Scientist: How does a small helical binder grip a patch where methionine, proline and tyrosine lie among lysines and glutamines? It has to cover greasy surface without stranding polar groups. The target is a DUF3347 domain-containing protein from Chitinophagaceae.

Target sequence: MKSLIIATTILFATFSAQAANPALSKLLSLYYDIKNALVSSDATTANAKAAEFVKAIAGVDMHALSAAEHEAFMPLQEKLTADASAIAATTDLNKQREQFKSFSNNFFTLAKTTKLSDTPVYQQYCPMQKSYWLSNEAAVKNPYYGKQMLTCGKVTETLK

Starting minibinder: MIEELERIRDLAPPNREFDRFLRQFIRRMKRRGIRGADAAARLFEELARNYEGAGDDDEDLRDAQRYFLKYLRQVVREN

Folding the sequences together gives this model.
């Protein structure tokens, strides 16, 4: 009499998708607000949103971050604060766009090492400016040229 | 057209090799009296093919030239 039952223990590996940290997600939302203001050539809004970013990043509770988030955020906090402060210090659109290059690079370093959003983050690149930015949309809207060269760029990396 | 191209040149620090190329293109447009977008696009393509500023592997320059030519042709279509 054959057969019975290899009890196959099926181990369900439950990979919980890690939820985006609300404080870090707020920073990404403000980053997108600044980017969109620059796309619209709106220096006043870019200034105001950068000031909000400076306030928000100063208010991040380091004890509420996971160990991985803390390790990623700590070396970037000063750099991102400096970048956003420089944008907030002027209403000269060209100066804001120049600072936005460094801001985008530093923010992408954070985005690569922590989960900032439940939806994709697209790194985009303009070869005329040799410069990157981040978007919540795959469609290219260039913050360095605005309407004059709105679609100058390509997606270079997608963070899911 | 030339005034718009000069505004694009001045908006932010551009790719240095593309900036050199764009300045050469604008100078040649002025020298030849080119005012129409079709003639400008043809000149741009001629100059891009013959440009000696960067080596064969300057992909950023070639991409920048390609995107800018697309905009020159889009301006024609919209006018």
């Amino acid at each position: 009499m054959k057969s019975l039952i290899i009890a196959t223990t099926i181990l369900f590996a439950t990979f919980s998708a890690q939820a985006a940290n609300p404080a870090l997600s707020k920073l990404l939302s403000l980053y997108y607000d600044i980017k969109n203001a620059l796309v619209s050539s709106d220096a006043t809004t870019a200034n105001a949103k950068a000031a909000e970013f400076v306030k928000a990043i100063a208010g991040v509770d380091m004890h509420a971050l996971s160990a991985a988030e803390h390790e990623a955020f700590m070396p970037l906090q000063e750099k991102l604060t400096a970048d956003a402060s420089a944008i907030a210090a002027t209403t000269d659109l060209n100066k804001q766009r120049e600072q936005f290059k460094s801001f985008s690079n530093n923010f992408f370093t954070l985005a690569k090492t922590t989960k900032l959003s439940d939806t994709p983050v697209y790194q985009q690149y303009c070869p005329m400016q040799k410069s990157y930015w981040l978007s919540n949309e795959a469609a290219v809207k260039n913050p360095y040229y605005g309407k004059q060269m709105l679609t100058c760029g390509k997606v270079t990396e997608t963070l899911k | 057209m030339i005034e718009e191209l000069e505004r694009i040149r001045d908006l932010a620090p551009p790719n240095r090799e593309f900036d050199r190329f764009l300045r050469q293109f604008i100078r040649r447009m002025k020298r030849r009296g080119i005012r129409g977008a079709d003639a400008a696009a043809r000149l741009f393509e001629e100059l891009a093919r013959n440009y000696e500023g960067a080596g064969d592997d300057d992909e950023d320059l070639r991409d920048a030239q390609r995107y800018f030519l697309k905009y020159l042709r889009q301006v024609v279509r919209e006018n």

Colleague: Every gain, loss or tie here is a computational estimate, as is every structure; nothing is measured. The binder has 79 residues, so higher numbers always belong to the target. Each candidate is compared with the working design, the best so far.

Scientist: In helix 1, R7 grazes target Q148, and I8 rests against Y145 and M149. Is binding worse or better with R7L+I8V?

Colleague: Neither; predicted binding is about unchanged, so the starting design stays. No reliable pose emerges to explain the tie.

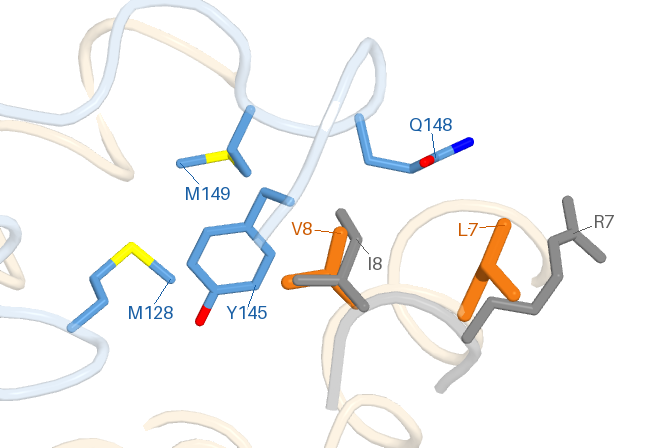
R7L+I8V near target M128, Y145, Q148 and M149, with old side chains gray, new ones orange and target residues blue. Dashes in these pictures mark polar contacts in a single prediction; some don't hold up in repeat predictions, and the text doesn't count them.

Scientist: In helix 4, D63 touches target P127 and forms a salt bridge with K154, while F68 covers M128 and M149. Is D63E+F68I an upgrade?

Colleague: No, a predicted downgrade, with no dependable pose. The longer acid may misplace its charge, or isoleucine may cover the methionines poorly.

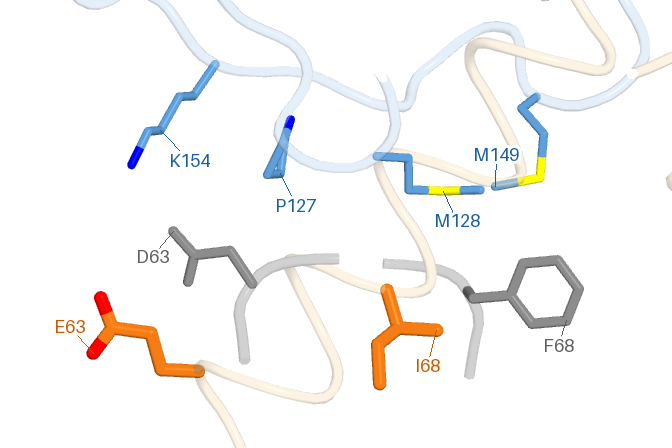
D63E+F68I laid onto the earlier pose, beside target P127, M128, M149 and K154.

Scientist: In the loops, P13 brushes target Q129 and E52 has no lasting contact. Can I order P13L+E52R without worrying about losing binding?

Colleague: Yes, binding is predicted to improve, and both enter the working design. Binder D60 now touches P127, but neither new residue steadily meets the target, so the cause is unclear.

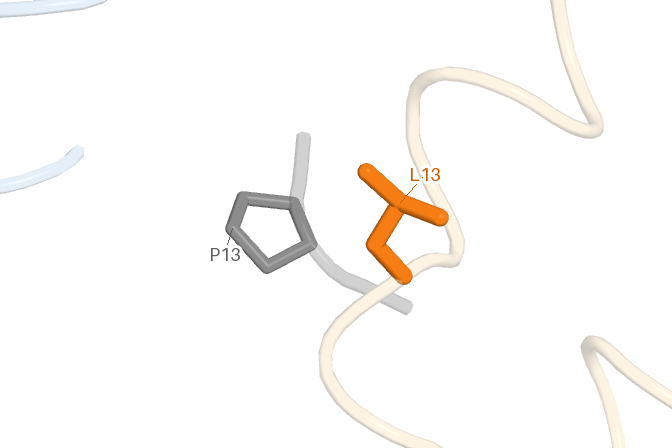
P13L, with the old binder laid onto the new pose and no target residue close enough to draw.

Scientist: Loop residue A12 skims target M128, Q129 and Y145, while D57, in another loop, holds nothing steadily. With A12Y+D57Q, would the complex be more or less stable?

Colleague: More stable in the prediction, so both carry forward. Y12's backbone hydrogen-bonds to Y145, while Q57 stays unengaged. Binder R7 and L11 gain contacts with Q148, Y67 trades packing against P127 and G153 for M128, and D60 leaves P127. Better seating may help, but neither replacement is isolated.

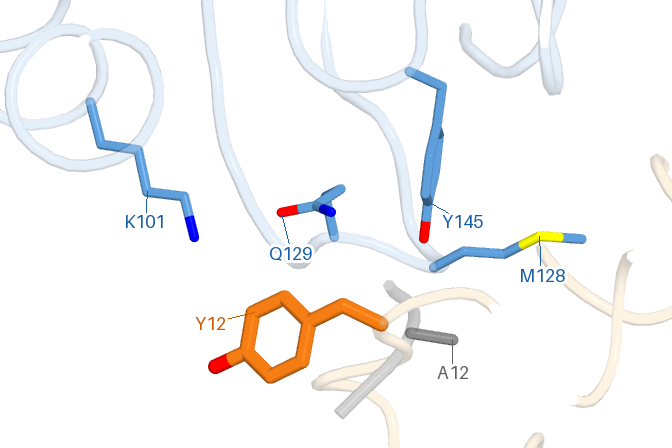
A12Y near target K101, M128, Q129 and Y145.

Scientist: Neither Q57 nor helix 4's L61 keeps hold of the target. Is binding worse or better with Q57D+L61Y?

Colleague: Worse, by prediction. Neither new residue engages, and binder R7 loses its hydrogen bond to Q148's backbone, an indirect effect the contacts don't explain.

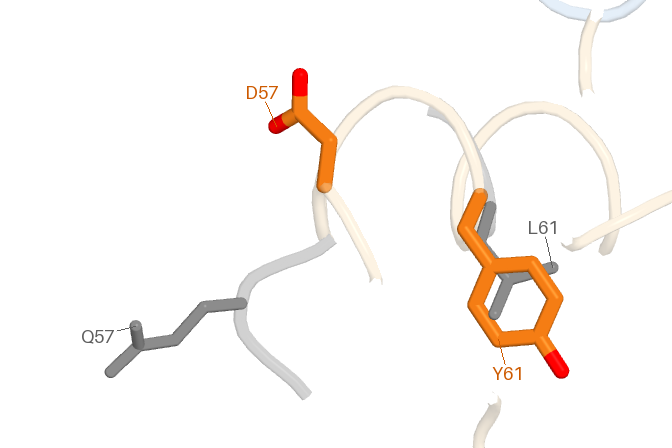
Q57D+L61Y, with the old binder laid onto the new pose and no target residue nearby.

Scientist: Helix 1's L11 lies against target Y145 and Q148, and L13 now meets M128. Is L11N+L13R an upgrade?

Colleague: No, a large predicted downgrade. N11 only grazes target N94, R13's backbone bonds to Q129, and Y12 loses its hydrogen bond to Y145. Giving up two hydrophobic contacts probably outweighs the new bonding.

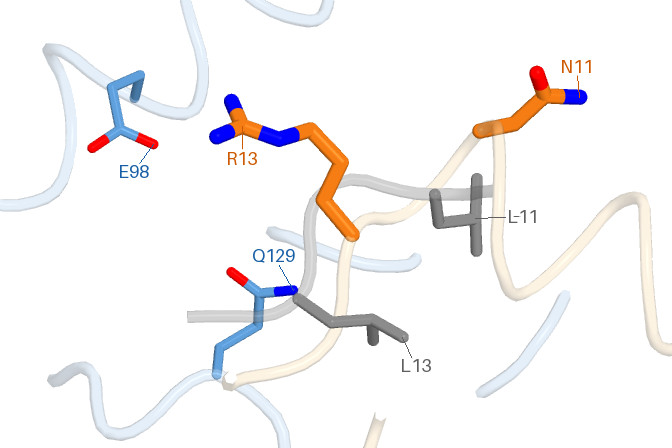
L11N+L13R near target E98 and Q129, with the old binder laid onto the new pose.

Scientist: Helix 4's A64 nestles against target P127 and M128, and L11 against Y145 and Q148. Can I order L11M+A64Y without risking binding?

Colleague: No, predicted binding drops sharply, and the placement is uncertain. Tyrosine may be too bulky where alanine fits, though M11 could contribute.

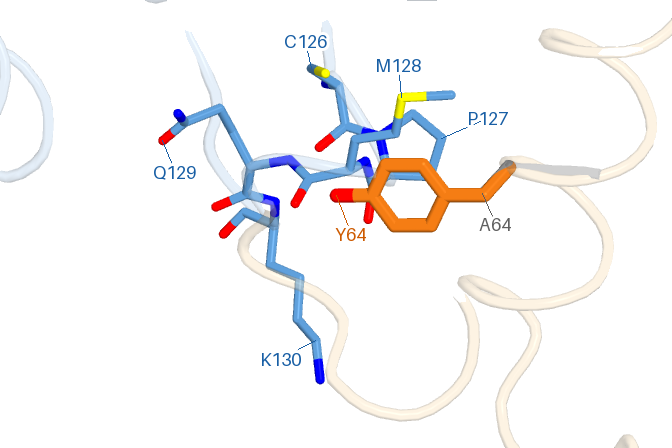
A64Y laid onto the earlier pose, beside target C126, P127, M128, Q129 and K130.

Scientist: Loop residue P14 touches target Q129. Helix 4's D60 leans on and hydrogen-bonds to Y125, and pairs with K130. Would P14F+D60L make the complex more or less stable?

Colleague: Much less stable, as modelled, and in a different pose. F14 finds no steady partner, and L60 merely brushes Y125 and P127. Leucine cannot supply the acid's polar bonds, a plausible cause.

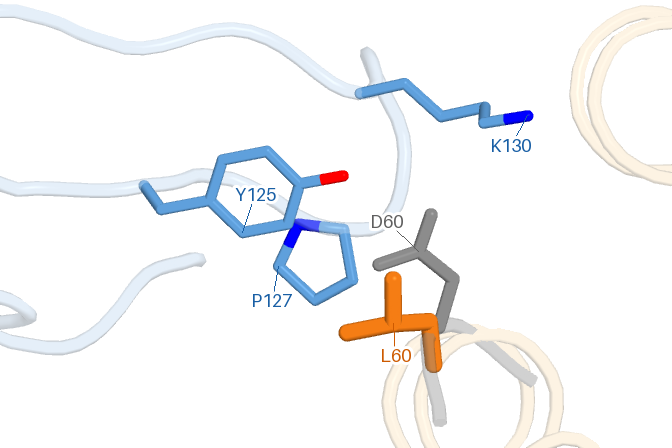
D60L beside target Y125, P127 and K130.

Scientist: R7 bonds to target Q148's backbone, and L11 covers Y145 and Q148. Is binding worse or better with R7Q+L11N?

Colleague: Predicted binding is worse. Both amides hydrogen-bond to Q148, but Y12's bond to Y145 disappears. Bonds that compete with water may not repay the lost leucine packing.

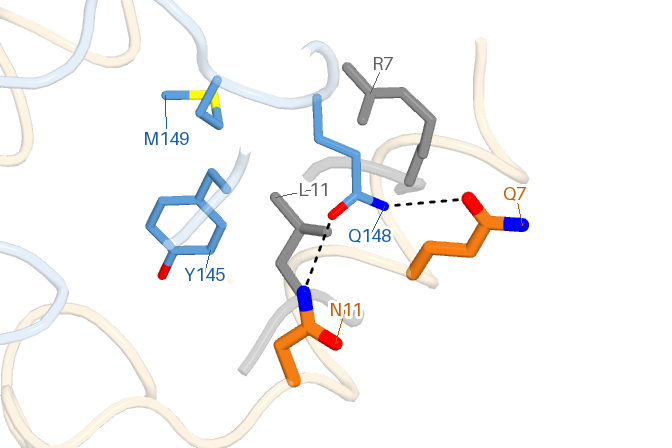
R7Q+L11N beside target Y145, Q148 and M149.

Scientist: I8 touches target M149, and L11 touches Y145 and Q148. Helix 2's N15 bonds to the backbones of P127 and M128 and rests against M128 and K130. Is I8L+L11A+N15H an upgrade?

Colleague: No, a steep computed downgrade, without a trustworthy pose. Histidine may disrupt asparagine's bonding geometry, and alanine offers less surface, but the effects are inseparable.

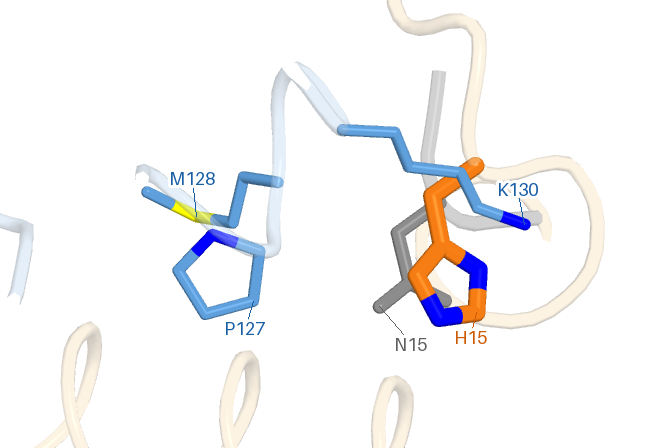
N15H beside target P127, M128 and K130.

Scientist: With R7 holding target Q148's backbone and L11 against Y145 and Q148, can I safely order R7N+L11S?

Colleague: No, binding is expected to fall a long way. N7 scarcely reaches Q148, S11 scarcely reaches Y145, and Y12's hydrogen bond goes. Both side chains seem too short for this pose.

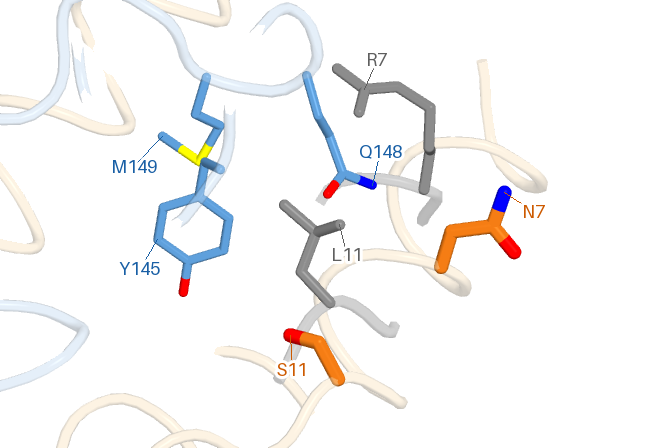
R7N+L11S beside target Y145, Q148 and M149.

Scientist: D60 holds target Y125 and K130. Helix 4's Y67 contacts M128, M149, T151 and C152, hydrogen-bonding to the last two. Would D60Y+Y67V leave the complex more or less stable?

Colleague: Far less stable, by prediction. Y60 only packs against Y125, and V67 against C152. The pose shifts, bringing binder L43 and E46 in as R7 and L11 let go. Lost polar bonds and the missing ring at 67 probably hurt.

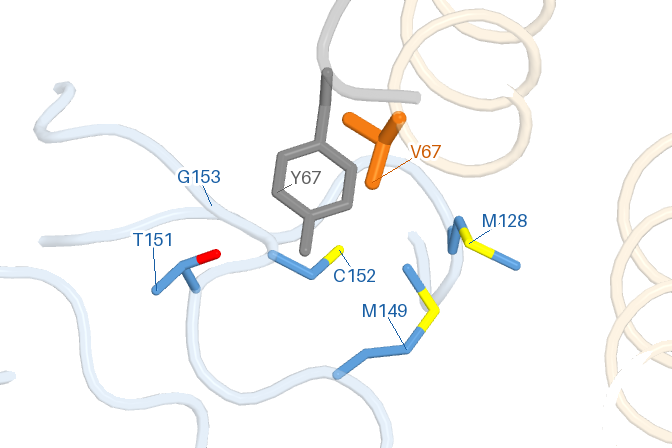
Y67V beside target M128, M149, T151, C152 and G153.

Scientist: Helix 2's F18 presses on target M128, and D60 holds Y125 and K130. Is binding worse or better with F18I+D60Q?

Colleague: Much worse in the prediction, with no settled pose. Removing an aromatic partner for methionine, a charge partner for lysine, or both may be responsible.

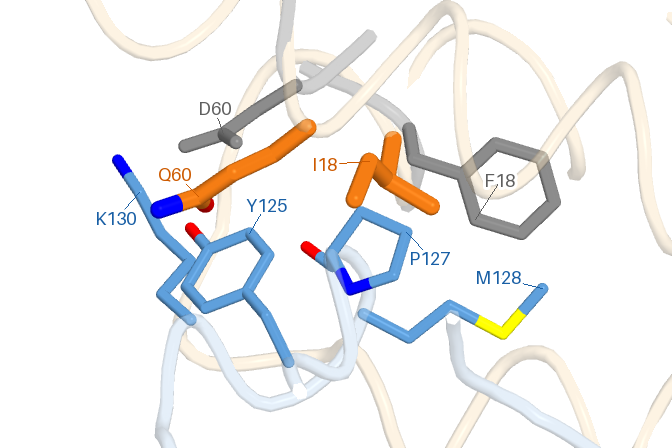
F18I+D60Q laid onto the earlier pose, beside target Y125, P127, M128 and K130.

Scientist: I8 meets target M149, Y12's backbone bonds to Y145, and N15 engages P127, M128 and K130. Is I8T+Y12S+N15Y an upgrade?

Colleague: No, a major predicted downgrade, leaving the new contacts uncertain. Like histidine, tyrosine may crowd position 15, though neither is tested alone.

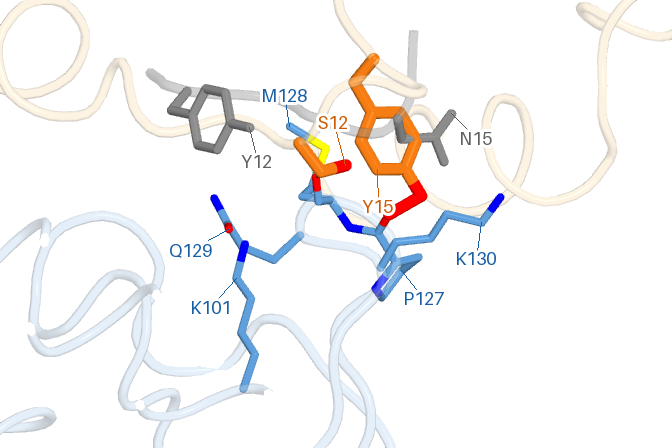
Y12S+N15Y near target K101, P127, M128, Q129 and K130.

Scientist: Y12 bonds to target Y145, L13 touches M128, and L61 has no regular partner. Can I order Y12A+L13P+L61Y without losing binding?

Colleague: Yes, predicted binding improves, and this becomes the working design, restoring the original A12 and P13. None of the three steadily touches the target, but the pose shifts. R7 and L11 release, while in helix 3, L43 meets Y145 and Q148 and E46 bonds to Q129. The restored loop may favor this seating. L61Y also appears in a losing candidate, so context may matter.

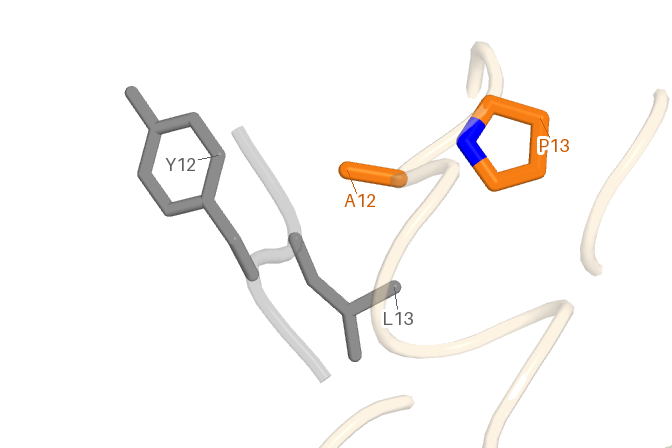
Y12A+L13P, with the old binder laid onto the new pose and no target residue nearby.

Scientist: E46 hydrogen-bonds to target Q129 and Y145, while D63 touches P127 and pairs with K154. With E46K+D63G, would the complex be more or less stable?

Colleague: Less stable, as computed. K46 just skims Q129 and Y145, and G63 skims P127. Lysine's side chain cannot accept hydrogen bonds and glycine cannot form the salt bridge, so either could explain it.

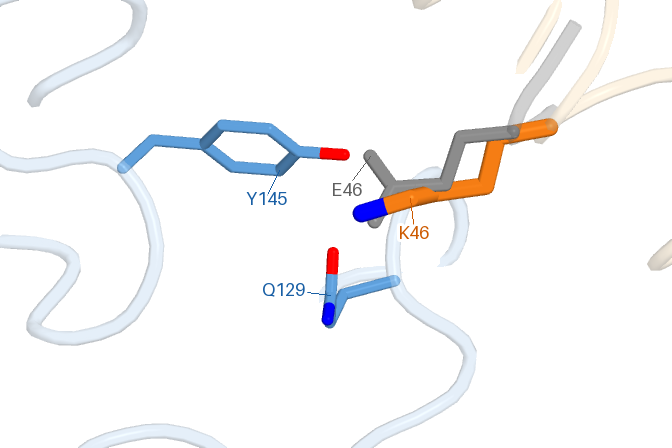
E46K beside target Q129 and Y145.

Scientist: D63 holds target P127 and K154, and F68 covers M128. Is binding worse or better with D63N+F68R?

Colleague: Predicted binding is far worse. N63 keeps P127 but lacks the salt bridge, and R68 hardly meets M128. The pair seemingly removes a useful charge and puts another against hydrophobic surface.

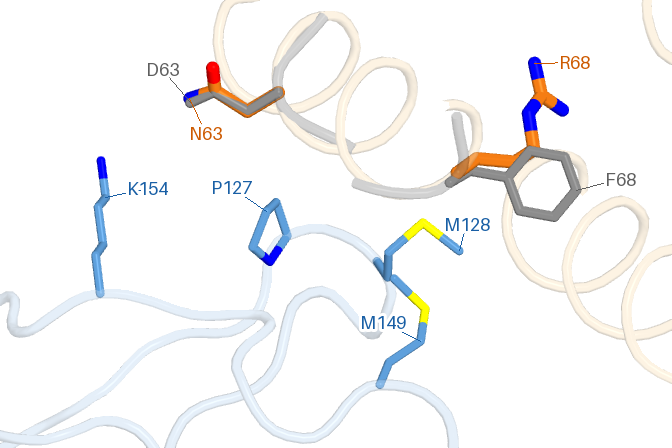
D63N+F68R beside target P127, M128, M149 and K154.

Scientist: In helix 3, L43 rests on target Y145 and Q148, while Y51 contacts P127 and K130 and bonds to P127's backbone. Is L43I+Y51F an upgrade?

Colleague: No, a predicted downgrade. I43 meets Y145 and M149, F51 keeps its packing without the hydrogen bond, and E46 loses its bond to Y145. The missing hydroxyl or the altered branching may be the cost.

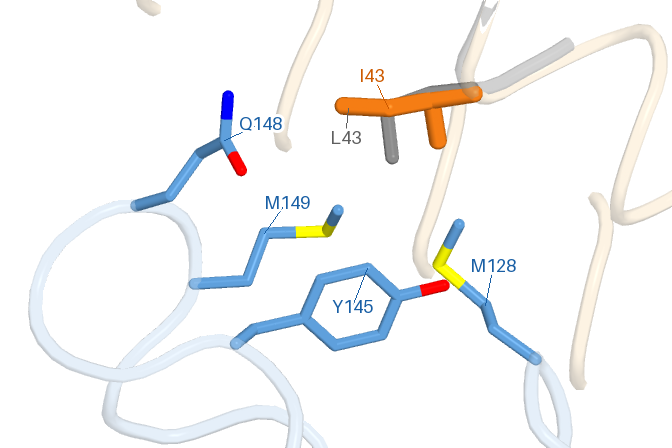
L43I beside target M128, Y145, Q148 and M149.

Scientist: E46 bonds to target Q129 and Y145, and D60 to Y125. Can I order E46Y+D60Y without worrying about binding?

Colleague: No, predicted binding falls steeply, and no convincing pose remains. Bulky rings probably cannot reproduce the acids' bonding geometry.

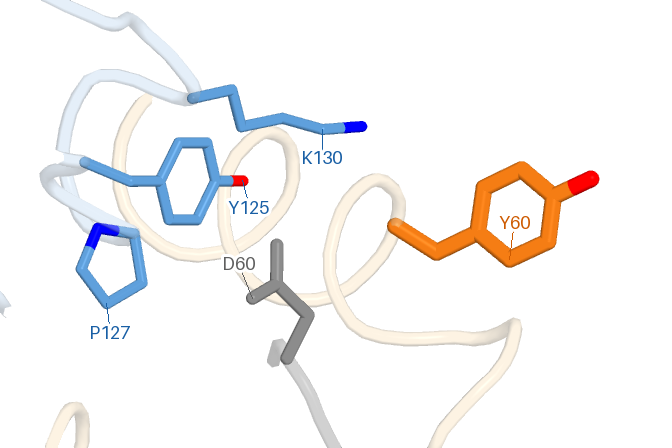
D60Y laid onto the earlier pose, beside target Y125, P127 and K130.

Scientist: Which design comes out best overall?

Colleague: The one carrying E52R+D57Q+L61Y, predicted to be far better than the start, with a confidently modelled interface. None of these replacements steadily contacts the target, so they presumably act indirectly, perhaps through the binder's shape or charge.

Final sequence: MIEELERIRDLAPPNREFDRFLRQFIRRMKRRGIRGADAAARLFEELARNYRGAGDQDEDYRDAQRYFLKYLRQVVREN

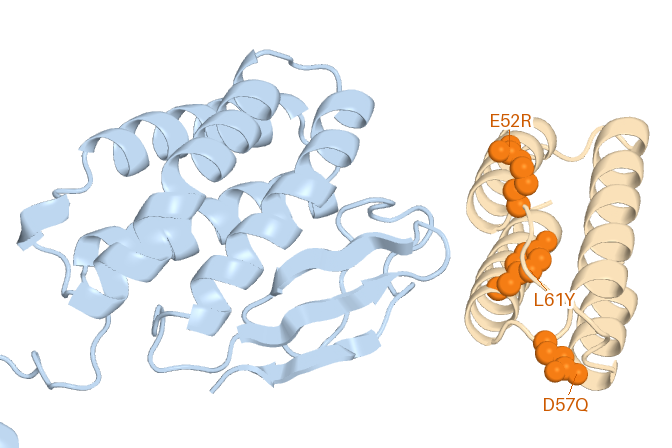
The final complex, with the target pale blue, the binder pale orange and side chains that differ from the start as orange spheres.

Scientist: So what does this target want from a binder?

Colleague: The predictions favor a hydrophobic center on helices 3 and 4. L47, F68 and a small A64 surround target M128, L43 covers Y145 and Q148, and Y71 meets M149. Aromatic Y67 lies against P127 and C152 and bonds to G153's backbone.

Around that center they favor well-placed polar groups: the acids E46 for target Q129 and Y145, D60 for Y125 and D63 for K154, with N50 and Y51 bonding to the backbones of M128 and P127. L47, N50 and Y71 are never varied, so their roles rest on modelled contacts alone.

Because replacements come in groups, individual blame is tentative. Still, the predictions argue against removing those acids, putting rings at 15 or 64, losing the rings at 67 or 68, or, while helix 1 touches the target, making L11 small or polar.